A helical surface that mixes aromatic rings with charged side chains poses a double problem for a binder. The rings need nonpolar cover, while any charge buried along with them needs a partner to replace the water it loses. Here that surface belongs to a bacterial protein, bacteriohemerythrin, and the binder is a nanobody.

Target sequence: MQRFAWTEQLQTGVPMIDIQHKELVCAVNDLADAIEQGRGSAAIKQLIAFMKYYAEWHFGNEESCAEKYQCPLAEVNRCAHKQFIEMIEELQQQYRDSQADAAIATQIHGKLADWLVNHIMKIDKQIGQHICAHASG

Starting nanobody: QVQLVETGGGLVQPGGSLKLSCAASGSSISDFRLGWYRQAPGKQRELVATMLPNGKTFSEDSVKGRFTISRDNAKNTVYLQMNSLKPEDTAVYYCNALDFGDPRSNYWGQGTQVTVSS

Backbone model:
């Protein structure tokens, strides 16, 4: 499975958000490791649950910053975050329904990784640029 | 409810070292996301280093290789070892702990001052 490395292209320019994004990338790569190592369904379920919980917390931080600085994309960002949480909940159910099928775990990894990178590139970078332009006063 | 108290700050010369401690009380922090943040005068609070519940750590680029976050679960304490200190590291340092299962349980200490000056 493909691993995602942090690159400058993913930087938003807001250090707190960038470290949180690095932690999410780490969690996605940990899921890939667990699948390839055959660590079993308990470990995979725990990693997916961690990603959901962490993402919810991270989204709250990011949304608060976007609202504080009146970012134009704040509402779009909030909607995208809700859709992600719904997606991960559905993927958790599919994994349970498949009786922890390894192919479903691989599909979950790919969807989470693609969503995270696309969201950062499309939305979070613009929010970060706006915050940086207005935080200096 | 978790209370965090930072200690270990002070005045140190450039190139020196300090070890910050953050003692937690109220409940165990062994399953928490732990972090050190700092705020320099006139600057926004910035994340310095974090530790995930699984023990993996992350550091801001400007402190990578110089600062190390660690914990002692028996003492319910998280540490920041700061080596090769620079004047740019001068700030109030804050401990942060997040309950892994409850995104609203986000605890902060009151901070400890670190001053790096000749």
């Amino acid at each position: 499975m493909q691993r995602f490395a942090w690159t400058e292209q993913l930087q938003t320019g807001v250090p707190m958000i960038d470290i949180q994004h690095k932690e999410l990338v780490c969690a996605v790569n940990d899921l890939a490791d667990a699948i390839e190592q055959g660590r079993g369904s308990a470990a995979i379920k725990q990693l997916i649950a961690f990603m959901k919980y962490y993402a919810e917390w991270h989204f709250g931080n990011e949304e608060s910053c976007a609202e504080k600085y009146q970012c134009p994309l704040a509402e779009v960002n909030r909607c995208a975050h809700k859709q992600f949480i719904e997606m991960i909940e559905e993927l958790q159910q599919q994994y349970r329904d498949s009786q922890a099928d390894a192919a479903i775990a691989t599909q979950i990894h790919g969807k989470l990784a693609d969503w995270l990178v696309n969201h950062i590139m499309k939305i979070d970078k613009q929010i970060g640029q706006h915050i940086c332009a207005h935080a200096s006063g | 409810q978790v209370q965090l108290v930072e200690t270990g700050g002070g005045l140190v010369q450039p190139g020196g070292s300090l070890k910050l401690s953050c003692a937690a009380s109220g409940s165990s922090i062994s399953d928490f996301r732990l972090g050190w943040y700092r705020q320099a005068p006139g600057k926004q609070r910035e994340l310095v280093a974090t530790m995930l519940p699984n023990g993996k750590t992350f550091s801001e680029d400007s402190v990578k290789g110089r600062f190390t976050i660690s914990r002692d679960n028996a003492k319910n304490t998280v540490y920041l070892q700061m080596n090769s200190l620079k004047p740019e590291d001068t700030a109030v340092y804050y401990c942060n702990a997040l309950d892994f299962g409850d995104p609203r349980s986000n605890y902060w200490g009151q901070g400890t001052q670190v001053t790096v000056s000749s």

All structures and outcomes here are a model's predictions, plausible but never measured. Numbering runs sequentially along each chain, not by an antibody scheme. Mutations are always in the nanobody, and each variant is built on and compared with the incumbent, the best design so far.

## Position 101

What does Gly101Thr do in CDR3? Predicted affinity rises sharply, and the variant becomes the incumbent. The starting design has no reliable placement on the target, whereas this one does. Thr101 only grazes the target's Tyr53, so the gain may owe more to loop shape: a branched side chain restricts the backbone where glycine leaves it flexible.

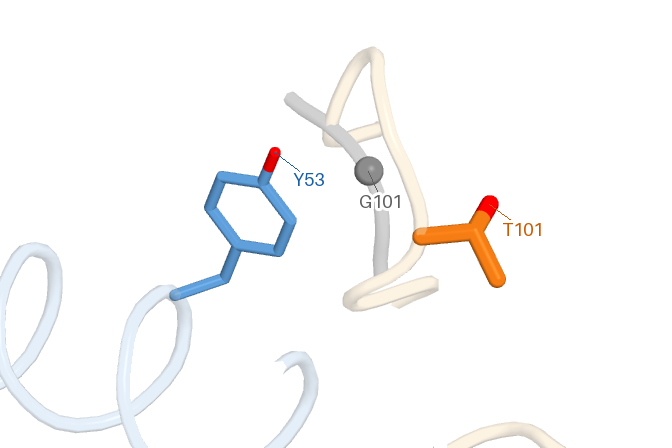
Gly101Thr beside the target's Tyr53, with the old side chain in gray, the new one in orange and target residues in blue. Each close-up shows one of several predicted models, with close polar atoms joined by dashes; the text follows the consensus of the predictions, so the two can differ.

## Positions 33 and 58

How does Arg33Tyr/Phe58Arg fare? It ranks far lower, and the model cannot place it with confidence. In the incumbent, Arg33 of CDR1 forms a salt bridge with the target's Glu23 and lies against its Trp57, while Phe58 of CDR2 covers the target's Lys22, Glu23 and Cys26. Losing either the charge pair or the aromatic cover could be responsible.

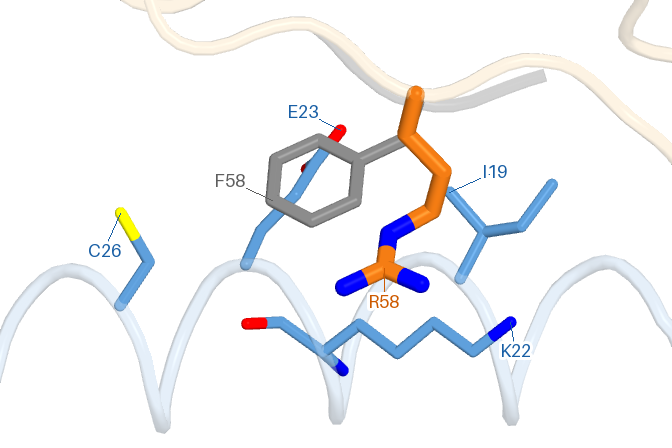
Phe58Arg laid onto the earlier pose, with the target's Ile19, Lys22, Glu23 and Cys26.

## Positions 33 and 104

What happens with Arg33Gly/Arg104Phe? The modelled interface deteriorates severely, leaving no dependable binding arrangement. Glycine has no side chain to reach the target's Glu23 or Trp57. Arg104 in CDR3 only brushed the target's Tyr53, Glu56 and Trp57, so position 33 is the likelier cause, though the pair cannot prove it.

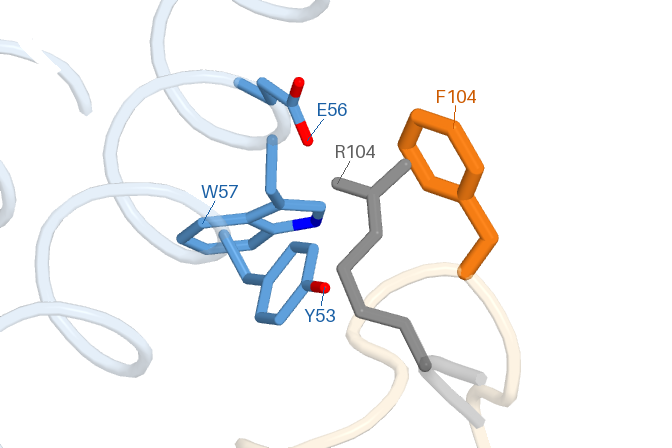
Arg104Phe laid onto the earlier pose, near the target's Tyr53, Glu56 and Trp57.

## Position 100

What comes of Phe100Ile in CDR3? The variant is predicted to bind much worse, and its position on the target becomes uncertain. Phe100 nestles among the target's aromatic Phe50, Tyr53, Tyr54 and Trp57. Isoleucine is hydrophobic too, but smaller and branched near the backbone, so it may fit poorly in the loop as it stands.

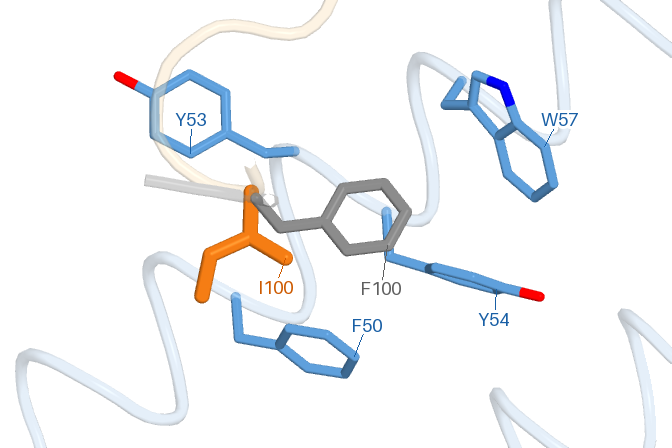
Phe100Ile among the target's Phe50, Tyr53, Tyr54 and Trp57.

## Positions 100 and 102

And Phe100Ile/Asp102Pro together? Predicted affinity is higher, and both mutations are carried forward. Ile100 contacts the target's Phe50, Tyr53 and Tyr54, though not Trp57. Pro102 gives up the aspartate's hydrogen bond to the target's Tyr53 but still rests against that residue. Since Phe100Ile alone ranks far lower, proline makes the difference, perhaps by stiffening CDR3 or removing a charge beside the rings.

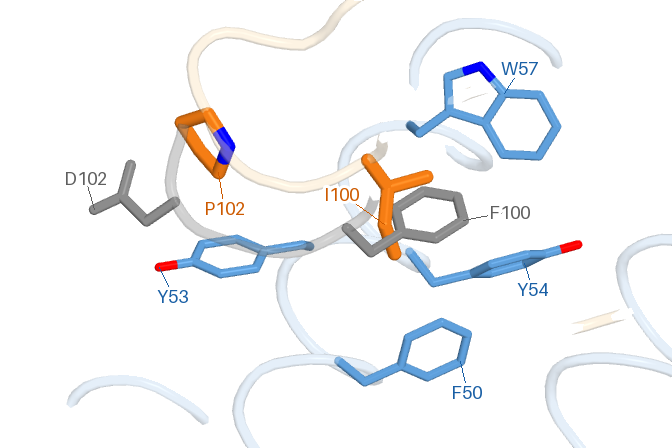
Phe100Ile/Asp102Pro with the target's Phe50, Tyr53, Tyr54 and Trp57.

## Positions 98 and 100

Where does Leu98Phe/Ile100Met rank? Lower than the incumbent. Both CDR3 positions keep their target partners: Trp57 for residue 98, and Phe50, Tyr53 and Tyr54 for residue 100. However, the nanobody's Arg104 loses its contact with the target's Trp57. The bulkier ring or the more flexible methionine may disturb the loop's fit.

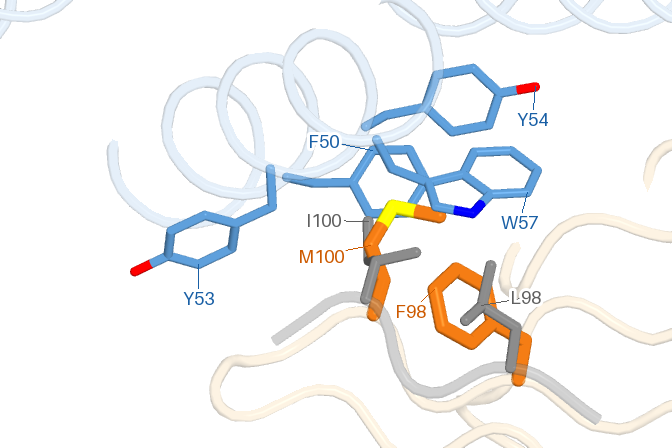
Leu98Phe/Ile100Met with the target's Phe50, Tyr53, Tyr54 and Trp57.

## Positions 33 and 53

What does Arg33Tyr/Pro53Asp bring? Predicted affinity falls steeply, and no convincing complex emerges. The salt bridge from Arg33 to the target's Glu23 is no longer possible. In CDR2, the proline that leaned on the target's Phe50 becomes a carboxylate, a poor match for a nonpolar ring. Either change could do the damage.

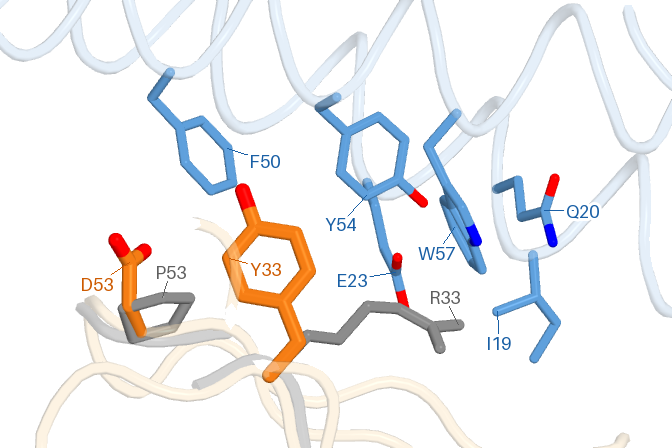
Arg33Tyr/Pro53Asp laid onto the earlier pose, with target residues including Glu23, Phe50 and Trp57.

## Positions 53 and 104

How does the model treat Pro53Gln/Arg104Tyr? The variant ranks far lower and cannot be reliably positioned. The incumbent sets Pro53 against the target's Phe50 and Arg104 against its Trp57. Glutamine is more polar and flexible than proline, and tyrosine lacks the positive charge that can favor an aromatic face, so both are plausible causes.

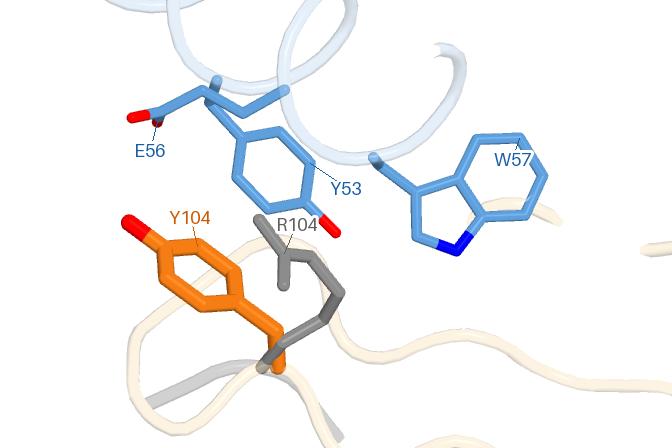
Arg104Tyr near the target's Tyr53, Glu56 and Trp57.

## Positions 56 and 99

What follows from Lys56Arg/Asp99Arg? The modelled interface improves, and this variant is the new incumbent. In CDR2, Arg56 keeps the lysine's contact with the target's Cys26 and adds a salt bridge to its Asp30, plausibly through arginine's longer reach. Elsewhere, framework Asp61 pairs with the target's Lys22, and Thr101 settles against its Tyr53. CDR3 residue 99 has no lasting target contact before or after, but it may act indirectly, so the credit stays with the pair.

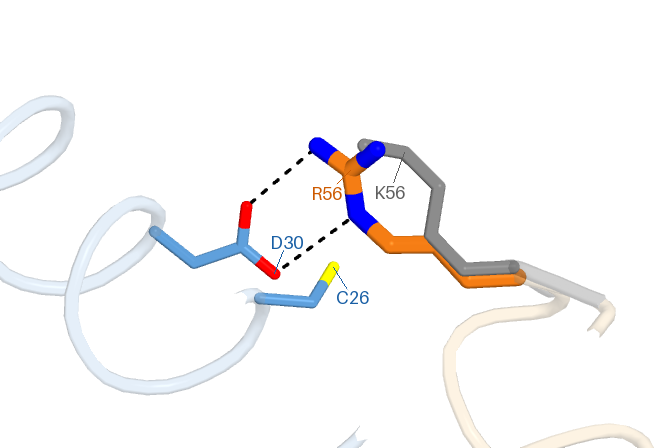
Lys56Arg with the target's Cys26 and Asp30.

## Positions 59 and 106

What about Ser59Arg/Asn106Asp? Predicted affinity is about the same, so the incumbent stays. CDR2 residue 59 only skims the target's Ile19 as serine or arginine, and CDR3 residue 106 makes no sustained contact either way. The salt bridge from the nanobody's Asp61 to the target's Lys22 disappears without an evident net cost.

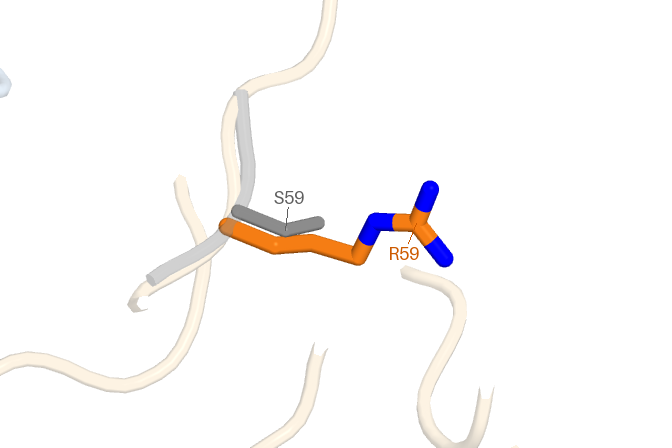
Ser59Arg, with no target residue close enough to be drawn.

## Positions 59 and 105

How does Ser59Arg/Ser105Glu compare? It ranks roughly level with the incumbent and is not kept. Arg59 again merely brushes the target's Ile19, and CDR3 residue 105 has no persistent partner before or after. The new charges probably remain in water, where they contribute little.

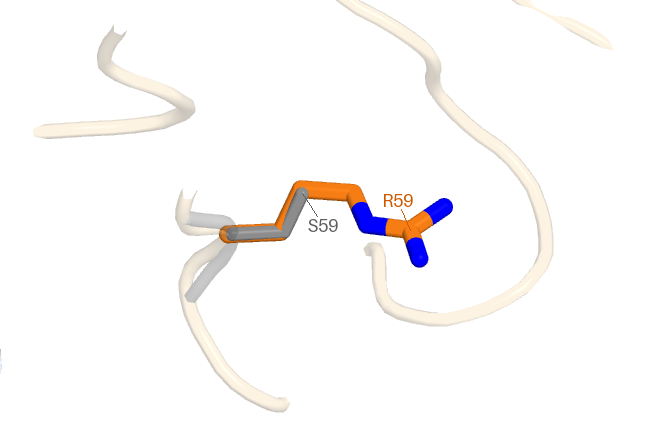
Ser59Arg in this variant, with no target residue near enough to show.

## Position 33

What does Arg33Tyr do alone? The variant is predicted to bind far worse, with no trustworthy placement. This isolates the nanobody's Arg33, which bridges to the target's Glu23 and lies against its Trp57. Tyrosine can cover a ring but cannot balance a carboxylate's charge, which suggests that the charge pair matters. This mutation might also account for both earlier variants containing it.

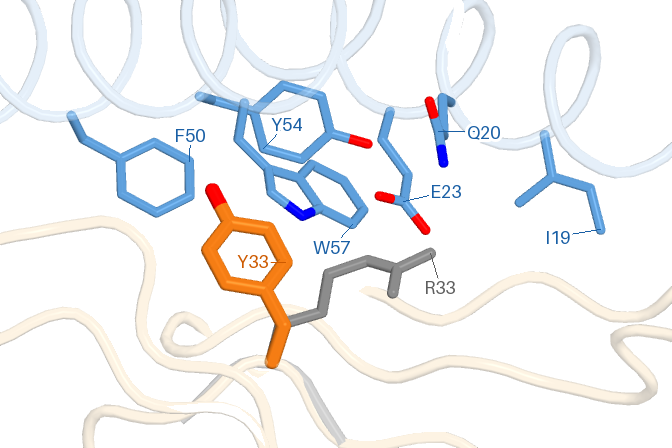
Arg33Tyr laid onto the earlier pose, with target residues including Glu23, Tyr54 and Trp57.

## Positions 58 and 101

What results from Phe58Gly/Thr101Val? Predicted affinity is much lower, and the model finds no secure arrangement. Glycine removes the ring covering the target's Lys22, Glu23 and Cys26. Valine keeps the shape of the threonine that meets the target's Tyr53 but drops its hydroxyl. The missing ring seems the larger disruption, although the two are not separated.

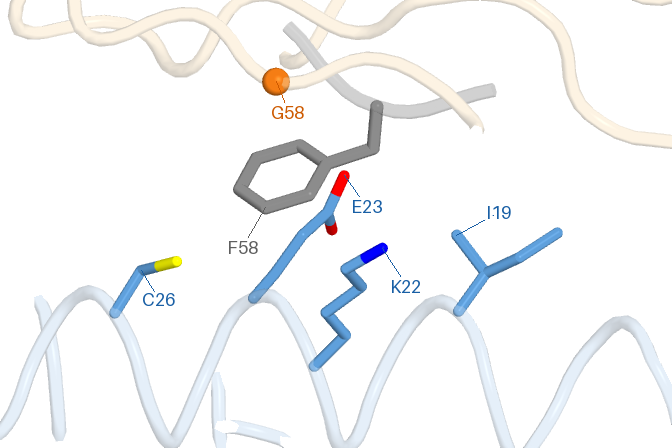
Phe58Gly with the target's Ile19, Lys22, Glu23 and Cys26.

## Positions 58 and 102

How does Phe58Trp/Pro102Leu turn out? The modelled interface deteriorates greatly, and the binding geometry is left unresolved. Tryptophan may be too large for the place Phe58 occupies over the target's Lys22, Glu23 and Cys26. Equally, leucine may loosen the loop where Pro102 rests on the target's Tyr53.

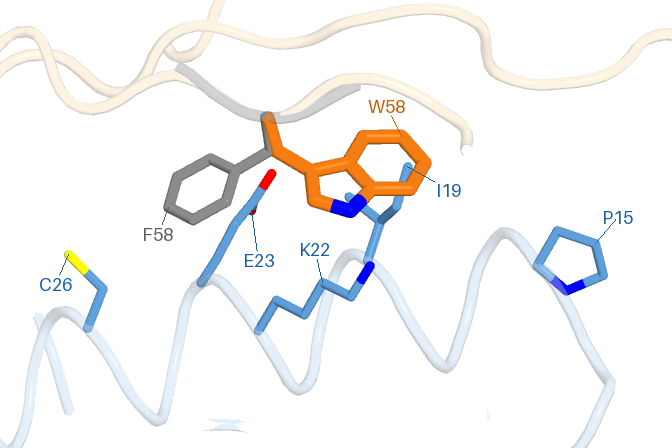
Phe58Trp laid onto the earlier pose, with the target's Pro15, Ile19, Lys22, Glu23 and Cys26.

## Position 104

What does Arg104Tyr do alone? Predicted affinity falls, and the incumbent stays. Like arginine, tyrosine hydrogen-bonds to the backbone of the target's Tyr53 and contacts its Trp57. It even adds packing against that Tyr53 and a hydrogen bond to the target's Glu56. The contacts do not explain the decline, though the lost positive charge may matter.

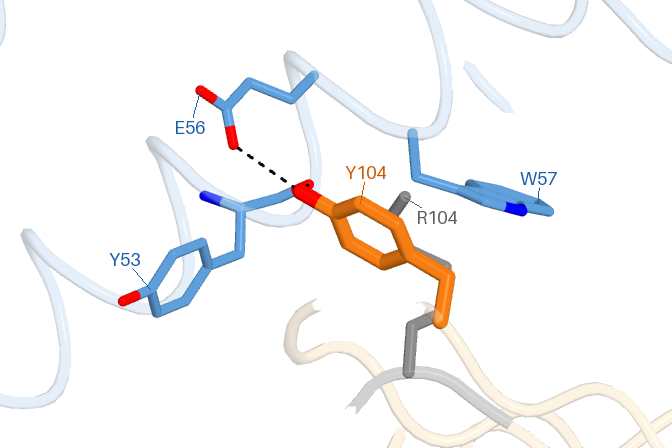
Arg104Tyr with the target's Tyr53, Glu56 and Trp57.

## The resulting design

The best design overall carries Lys56Arg/Asp99Arg/Phe100Ile/Gly101Thr/Asp102Pro. It ranks far higher than the start, and its interface is predicted with confidence.

Final nanobody: QVQLVETGGGLVQPGGSLKLSCAASGSSISDFRLGWYRQAPGKQRELVATMLPNGRTFSEDSVKGRFTISRDNAKNTVYLQMNSLKPEDTAVYYCNALRITPPRSNYWGQGTQVTVSS

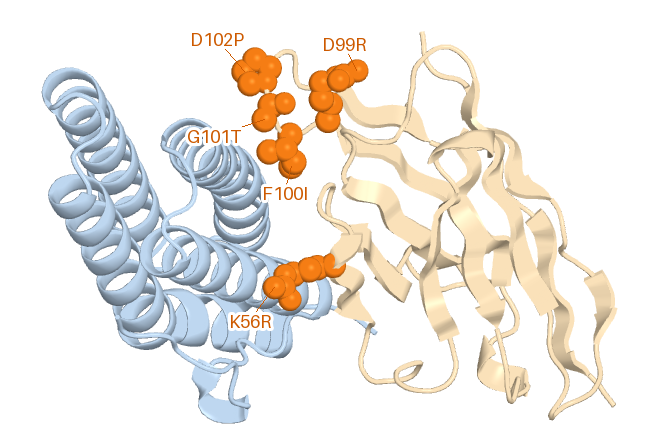
The final complex, with the target in pale blue, the nanobody in pale orange and the mutated side chains as orange spheres.

## What this target wants

On the charged part of the site, the predictions favor complementary partners. The nanobody's Arg33, the best-supported case, pairs with the target's Glu23, which Thr50 also hydrogen-bonds. Its Arg56 and Asn54 engage the target's Asp30, and Phe58 covers the target's Lys22, Glu23 and Cys26.

On the target's aromatic patch, they favor compact, largely nonpolar side chains on a probably restrained CDR3. In the final model, Ile100 reaches the target's Phe50, Tyr53, Tyr54 and Trp57, with Thr101 and Pro102 against Tyr53. The nanobody's Pro53 meets the target's Phe50, while Leu98 and Arg104 lie against its Trp57.

The predictions argue against tyrosine at nanobody positions 33 and 104, glycine at 101, and Ile100 without Pro102. Keeping Pro53 and Phe58 looks prudent, though neither is mutated alone. Adding charges at 59, 105 and 106, where there is little to pair with, brings no predicted gain.